Designing a minibinder against a phosphate transport regulator

The site on this phosphate transport regulator from Oscillospiraceae posed a problem of mixed chemistry. A binder had to cover aliphatic and aromatic side chains spread across several helices while accommodating the charged and polar groups around them.

Target sequence: MKYACQAAKKLQDILQHFNIENLPQKQEEMHMIEHAADQEKHTMMNQLAREFITPIEREDIIDLAQALDEVTDKIEDVLMRIYMYHINDIRPEALEFANLIVQCCDHLLAAMQEFYNFRKQTHIHEHVVEVNTLEESGDKLYIDTVHQLYGEDGKTAVKIGWVRAFDRFEDCCDGCEQVANLLESIIMKNT

Starting minibinder, 63 residues: HMTDEELAQAIRDFTPWVIERGRERAAKAGPEERIEIAAEVQRKIFVRKNFLFLLTGKPFKPQ

Predicted structure:
């Protein structure tokens, strides 16, 4: 979860201070975060293979690990799409999406940390609800942004590049919602 | 707001608590229910150790 939060905040920083000339270096920095998250997943999978548990508990942990890794990978893919389509200027809507993704990841982190407060009532469900609300805001932002984009004067190739990038931004919000749903299910079974 | 060490300490605190709670439940249970209680206790510890790994990127250290 920490790596997904780092990736989300890194994406936000890169877009806020966007410079096409240093983008390849920023992509490498983001790739190192994704690589660390992938290494964590592989190390955890090896340890799971050695534990004597029922298949259901093993599968739940594997599913959550895969969903978390996908969030980090999707965040990296946003930068890759920006590079692939020669996006030189960052639209305000991209900054709004980055903020939604950061908020989703921060709520997921808080929910996972609150699971360890076993002596008191927790607010884990409230964090999951906030992620679902943020994902709904992301869906609306996507629709309104694409509608706005195709209403503007400009080259069709530029519009297509931005739609492909916004598809990846929206995928990050969906990925966060999938993590939230898995997390709540696992926590409820083990509270 | 919790540090990695605070989270690890929470597992160390949880482990004896859930074992003692399981022992109390088992004292009132039949043989089949005792097996289920033991499995439940182990599952709750297992989930928390692996969640810590997913949360922090570091394996749980018992001590």
């Amino acid at each position: 979860m920490k790596y997904a939060c780092q990736a989300a905040k890194k994406l936000q920083d890169i877009l806020q201070h966007f410079n096409i000339e240093n983008l390849p270096q920023k992509q490498e920095e983001m790739h190192m975060i994704e690589h660390a998250a992938d290494q964590e997943k592989h190390t955890m999978m090896n340890q799971l293979a050695r534990e004597f548990i029922t298949p259901i508990e093993r599968e739940d942990i594997i599913d959550l690990a895969q969903a978390l890794d996908e969030v980090t990978d999707k965040i990296e893919d946003v930068l890759m799409r920006i590079y692939m389509y020669h996006i030189n200027d960052i639209r305000p809507e991209a900054l709004e999406f980055a903020n939604l993704i950061v908020q989703c990841c921060d709520h997921l982190l808080a929910a996972m940390q609150e699971f360890y407060n076993f002596r008191k009532q927790t607010h884990i469900h409230e964090h999951v609800v906030e992620v679902n609300t943020l994902e709904e805001s992301g869906d609306k932002l996507y629709i309104d942004t694409v509608h706005q984009l195709y209403g503007e004067d400009g080259k069709t190739a530029v519009k297509i590049g931005w739609v492909r990038a916004f598809d990846r931004f929206e995928d990050c919000c969906d990925g966060c919602e999938q993590v939230a749903n898995l997390l709540e299910s696992i926590i409820m079974k083990n509270t | 707001h919790m540090t990695d060490e605070e989270l690890a300490q929470a597992i160390r605190d949880f482990t004896p608590w859930v074992i003692e709670r399981g022992r109390e439940r088992a004292a009132k249970a039949g043989p089949e229910e005792r097996i289920e209680i033991a499995a439940e206790v182990q599952r709750k510890i297992f989930v928390r150790k692996n969640f810590l790994f997913l949360l922090t990127g570091k394996p749980f250290k018992p001590q």

The starting binder laid its first helix along target Gln113, Tyr116 and Phe118, while its second helix covered the hydrophobic surface around target Ile61, Leu64 and Met112. Every structure and every effect on binding described here came from computation, not experiment.

Step 1. R48Y and F51Y changed the second helix together. Binder Arg48 had rested on target Phe115 and Tyr116 and hydrogen-bonded to the Asn190 backbone, while binder Phe51 sat among target Met112, Leu183, Ile186 and other hydrophobic residues. When introduced, the pair severely impaired predicted binding and was discarded. No reliable complex emerged. Burying a hydroxyl or losing arginine's hydrogen bond could each have been responsible.

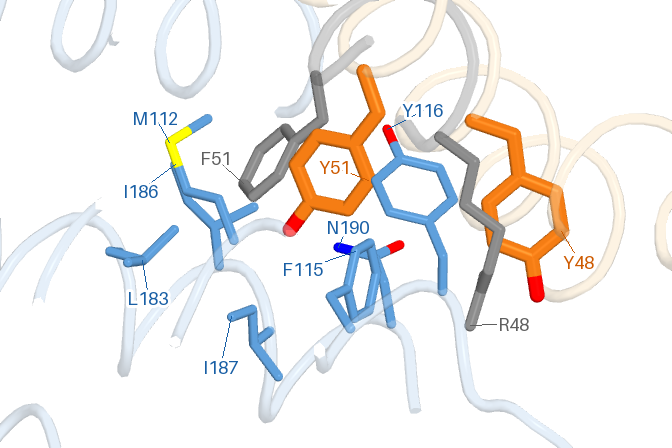
R48Y and F51Y overlaid on the earlier pose, with old side chains gray, new ones orange, and target residues including Met112, Phe115, Tyr116 and Asn190 blue. Dashes in these pictures mark polar contacts in a single prediction; the text goes by what most predictions agree on, which may be fewer bonds.

Step 2. P59F replaced a proline in the binder's C-terminal loop that only grazed target Gln47. Binding was modelled, and the substitution hurt it, so proline stayed. Phe59 did pack against Gln47, but target Lys2 lost its salt bridge to binder Asp4 and its backbone hydrogen bond to binder Leu55. Those losses may have outweighed the local gain.

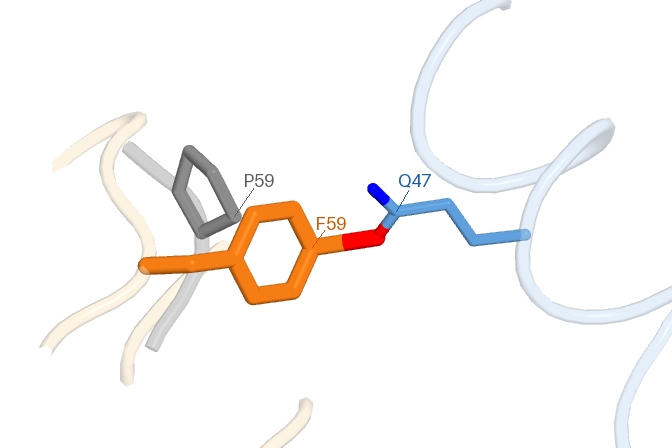
P59F beside target Gln47.

Step 3. R48N shortened the side chain reaching target Phe115, Tyr116 and Asn190, and L54I altered a second-helix leucine nestled against target Met44, Leu64, Ala65 and Leu68. Once both were introduced, the computed interaction weakened sharply, and neither was kept. The binder could not be placed with confidence. Asparagine's shorter reach and isoleucine's beta branch were both plausible causes.

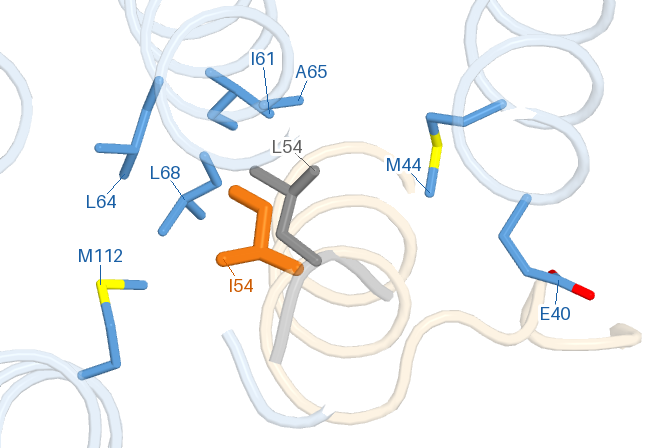
L54I among target residues including Met44, Leu64, Ala65 and Leu68.

Step 4. F14W enlarged a first-helix ring that lay against target Phe118. Introducing it decreased predicted affinity, and the starting design remained the current lead. Trp14 still met Phe118, but binder Asp13 and Trp17 no longer did, and binder Ala10 left target Tyr116. Although the second helix gained contacts, the bulkier indole probably disturbed the seating of the first.

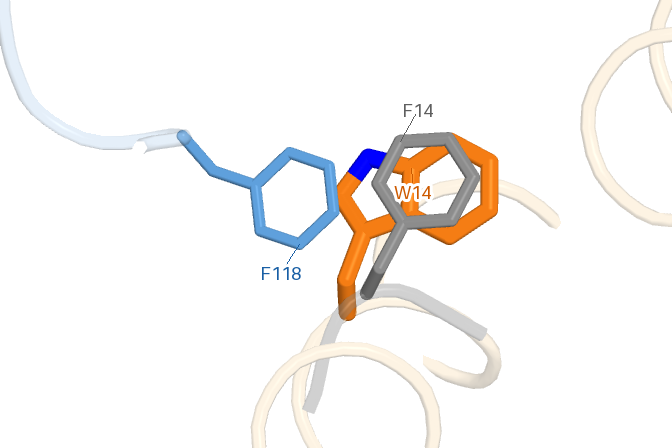
F14W beside target Phe118.

Step 5. I11L exchanged a first-helix isoleucine, which touched target Tyr116, for its isomer. In this binder the substitution improved predicted binding and was carried forward. Leu11 kept the contact, binder Leu52 also settled against Tyr116, and binder Lys49 formed a salt bridge with target Glu51, though binder Leu55 left target Leu109. Leucine's shape and greater helix propensity may have eased packing around the tyrosine.

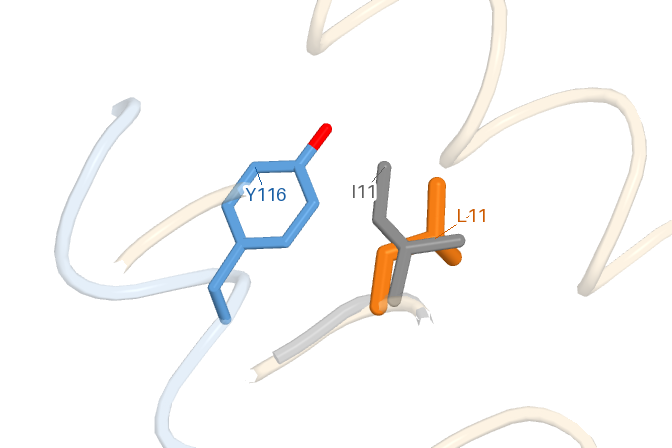
I11L beside target Tyr116.

Step 6. N50Q added a methylene to a second-helix amide that contacted target Ile61. Binding was computed to benefit, and this variant became the current lead. Gln50 reached target Met44 and Leu48 as well as Ile61, and binder Leu54 picked up target Met112. The extra reach probably filled the interface better, even though some contacts lapsed, including the recently formed salt bridge.

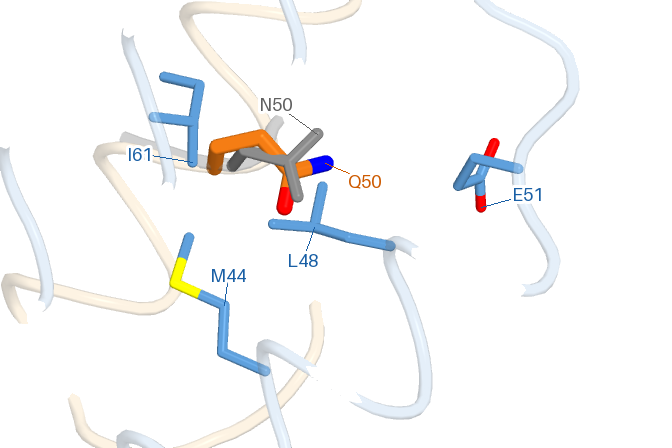
N50Q with target Met44, Leu48, Glu51 and Ile61.

Step 7. F14Y put a hydroxyl on the binder ring facing target Phe118. Once it was introduced, the modelled interaction persisted essentially unaltered, and the current lead kept phenylalanine. Tyr14 made the same contact, suggesting that the shared six-membered ring did the work and the hydroxyl was merely tolerated.

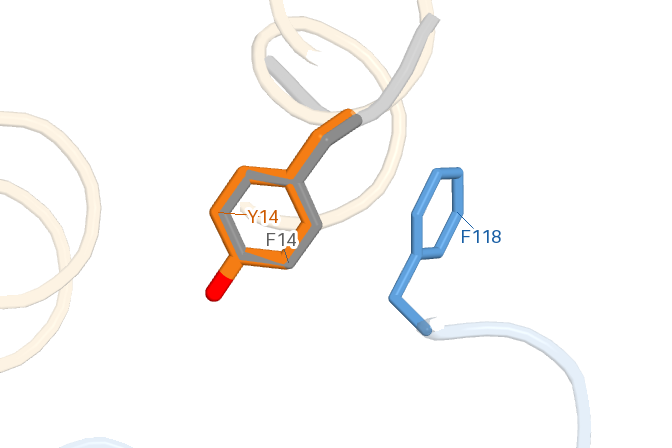
F14Y beside target Phe118.

Step 8. F14Q replaced that same partner of target Phe118 with a flexible amide. Introducing it greatly decreased expected affinity, and it was dropped. The prediction gave no dependable arrangement from which to read contacts, but glutamine presumably made a poor substitute for the flat, nonpolar ring.

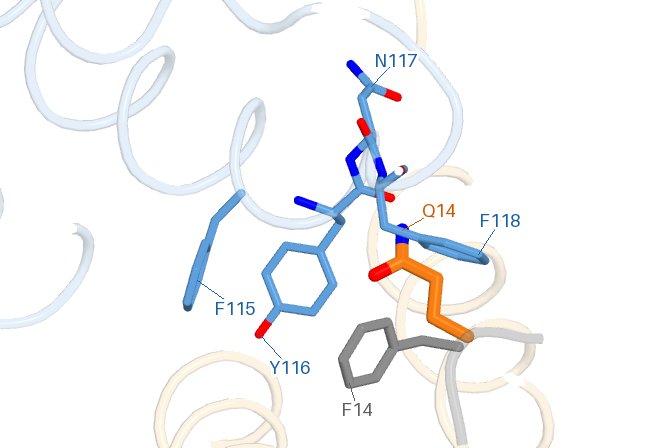
F14Q overlaid on the earlier pose, with target Phe115, Tyr116, Asn117 and Phe118.

Step 9. H1Y changed the binder's first residue, which brushed target Leu109 and Gln113, while L54F enlarged the leucine lodged among target Met44, Leu64, Ala65, Leu68 and Met112. Together they badly impaired predicted binding and were set aside. No convincing binding mode remained. Crowding at position 54 seemed the likelier cause, although neither substitution was tried alone.

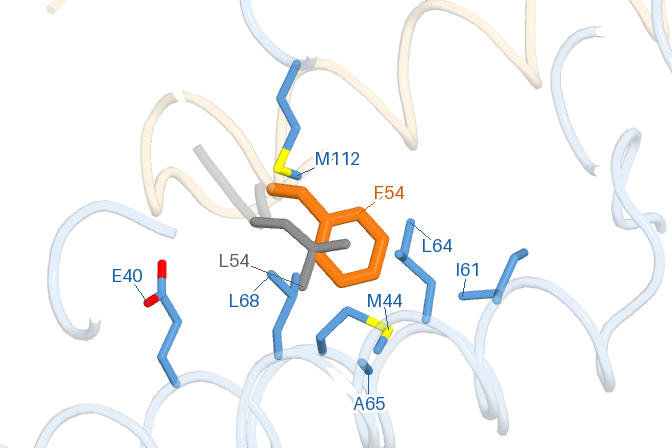
L54F among target residues including Met44, Leu64, Leu68 and Met112.

Step 10. F14H offered target Phe118 an imidazole in place of the binder's phenyl ring. When binding was modelled, the substitution hurt it greatly, so Phe14 stayed. The binder's placement became uncertain. Aromaticity alone was apparently insufficient, perhaps because histidine's ring is smaller and more polar than that of phenylalanine or tyrosine.

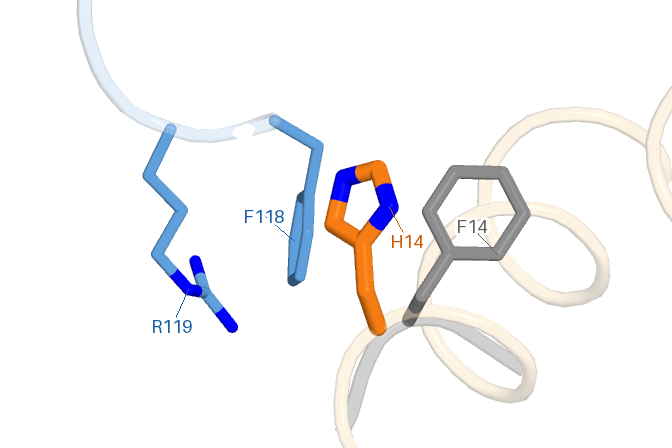
F14H overlaid on the earlier pose, with target Phe118 and Arg119.

Step 11. R43H replaced a second-helix arginine that formed a salt bridge with target Glu57. With histidine in place, the predicted interaction stayed about as strong, and the current lead was retained. His43 still touched Glu57 without the ion pair, and binder Lys44 gained a hydrogen bond to the backbone of target Thr191. Either the salt bridge contributed little or the new bond offset its loss.

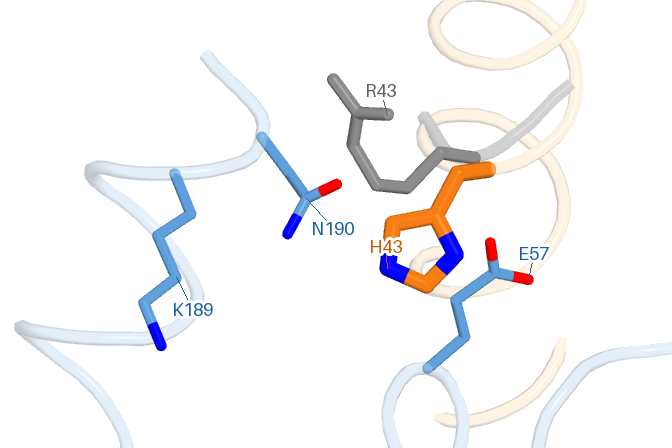
R43H with target Glu57, Lys189 and Asn190.

Step 12. R48F, made on its own, removed the binder arginine that lay across target Phe115 and Tyr116 and bonded to the Asn190 backbone. Introducing it steeply decreased computed affinity, and it was rejected. There was no trustworthy complex to inspect. As with tyrosine and asparagine earlier, the replacement lacked arginine's combination of length, charge and flexible hydrogen bonding, which this position probably required.

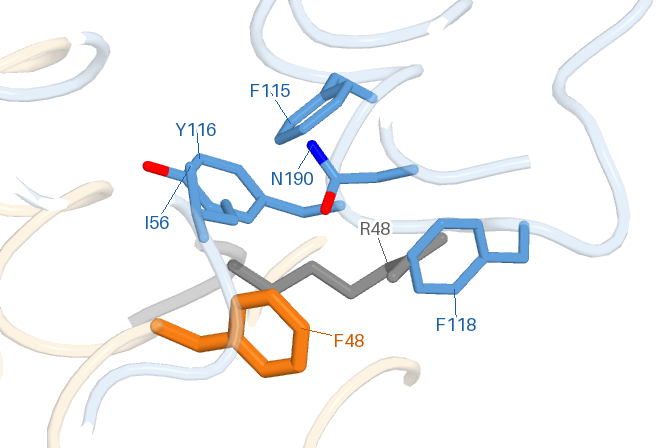
R48F with target residues including Phe115, Tyr116, Phe118 and Asn190.

Step 13. L52F and P59F added phenyl rings to the second helix and the following loop. Binder Leu52 had hydrogen-bonded through its backbone to target Tyr116, and binder Pro59 by now rested on target Gln47. The pair improved predicted binding, and both were kept. Phe52 preserved the backbone bond, and Phe59 covered target Thr43 as well as Gln47, though binder Gly57 lost a hydrogen bond to target Glu40. Broader packing may have helped, but P59F alone had been unfavorable in the starting design, so the gain could have depended on Phe52 or on the intervening substitutions.

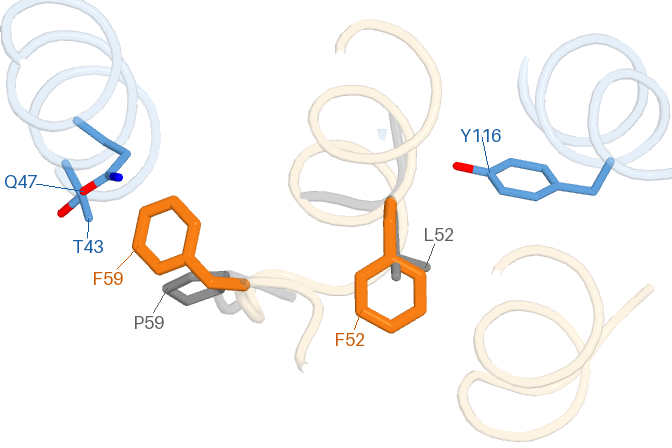
L52F and P59F with target Thr43, Gln47 and Tyr116.

Step 14. F14S cut the binder's ring against target Phe118 back to a small polar side chain. Modelled binding suffered, and the substitution was not adopted. Ser14 still touched Phe118 but presumably buried much less of it. The contacts did not explain why serine cost less than glutamine or histidine, which had been tried in an earlier lead.

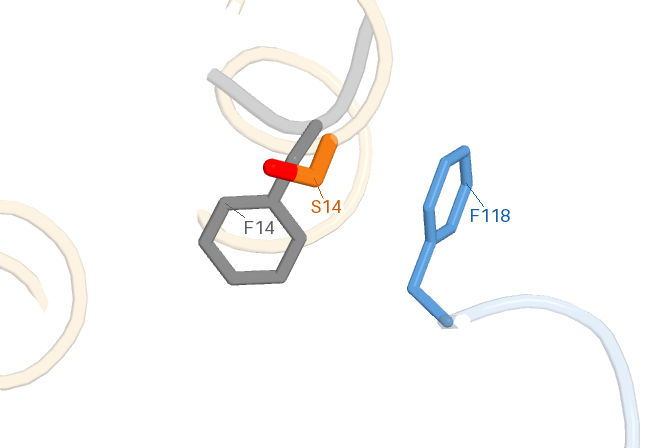
F14S beside target Phe118.

Step 15. T15I in the first helix and P31E in the second changed binder residues that had no consistent contact with the target. Once they were introduced, the predicted interaction weakened greatly, and the current lead stood. Neither new residue engaged the target steadily, yet the binder shifted, parting its Phe46 from target Glu51 and its Phe51 from target Ile187. A change in how the binder's own helices sat together was a possible cause, attributable to neither substitution individually.

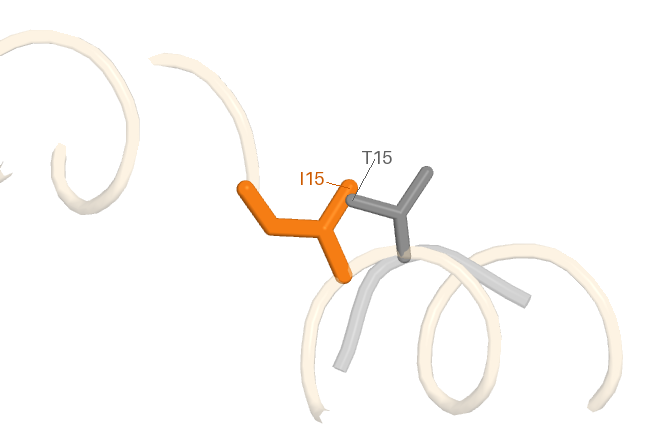
T15I with the old binder overlaid on the new pose and no target residue near enough to draw.

The best design carried I11L, N50Q, L52F and P59F. It had a confidently modelled interface and was predicted to bind far better than the start.

Final sequence: HMTDEELAQALRDFTPWVIERGRERAAKAGPEERIEIAAEVQRKIFVRKQFFFLLTGKFFKPQ

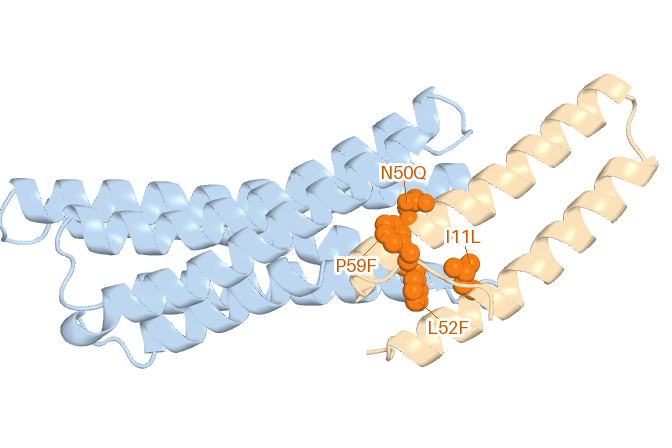
The final complex, with the target pale blue, the binder pale orange, and the side chains from I11L, N50Q, L52F and P59F as orange spheres.

For this target, the predictions favored a hydrophobic center built on binder Phe51 and Leu54, covering target Met44, Ile61, Leu64, Met112 and their neighbors. Beside it they favored arginine at binder position 48, spanning target Phe115 and Tyr116 to reach the Asn190 backbone. Target Phe118 was best served by phenylalanine or tyrosine at binder position 14. Around these contacts, the preferred binder residues were leucine at 11, against target Tyr116, glutamine at 50, against target Ile61, and phenylalanines at 52 and 59, taken as a pair. Binder position 43 accepted either arginine or histidine.

The predictions argued against replacing binder Arg48 and against tryptophan, histidine, glutamine or serine at position 14. On the weaker evidence of paired substitutions, they also disfavored a hydroxyl at 51, a beta-branched or aromatic side chain at 54, and the combination of T15I and P31E, even though both lay outside the contact surface.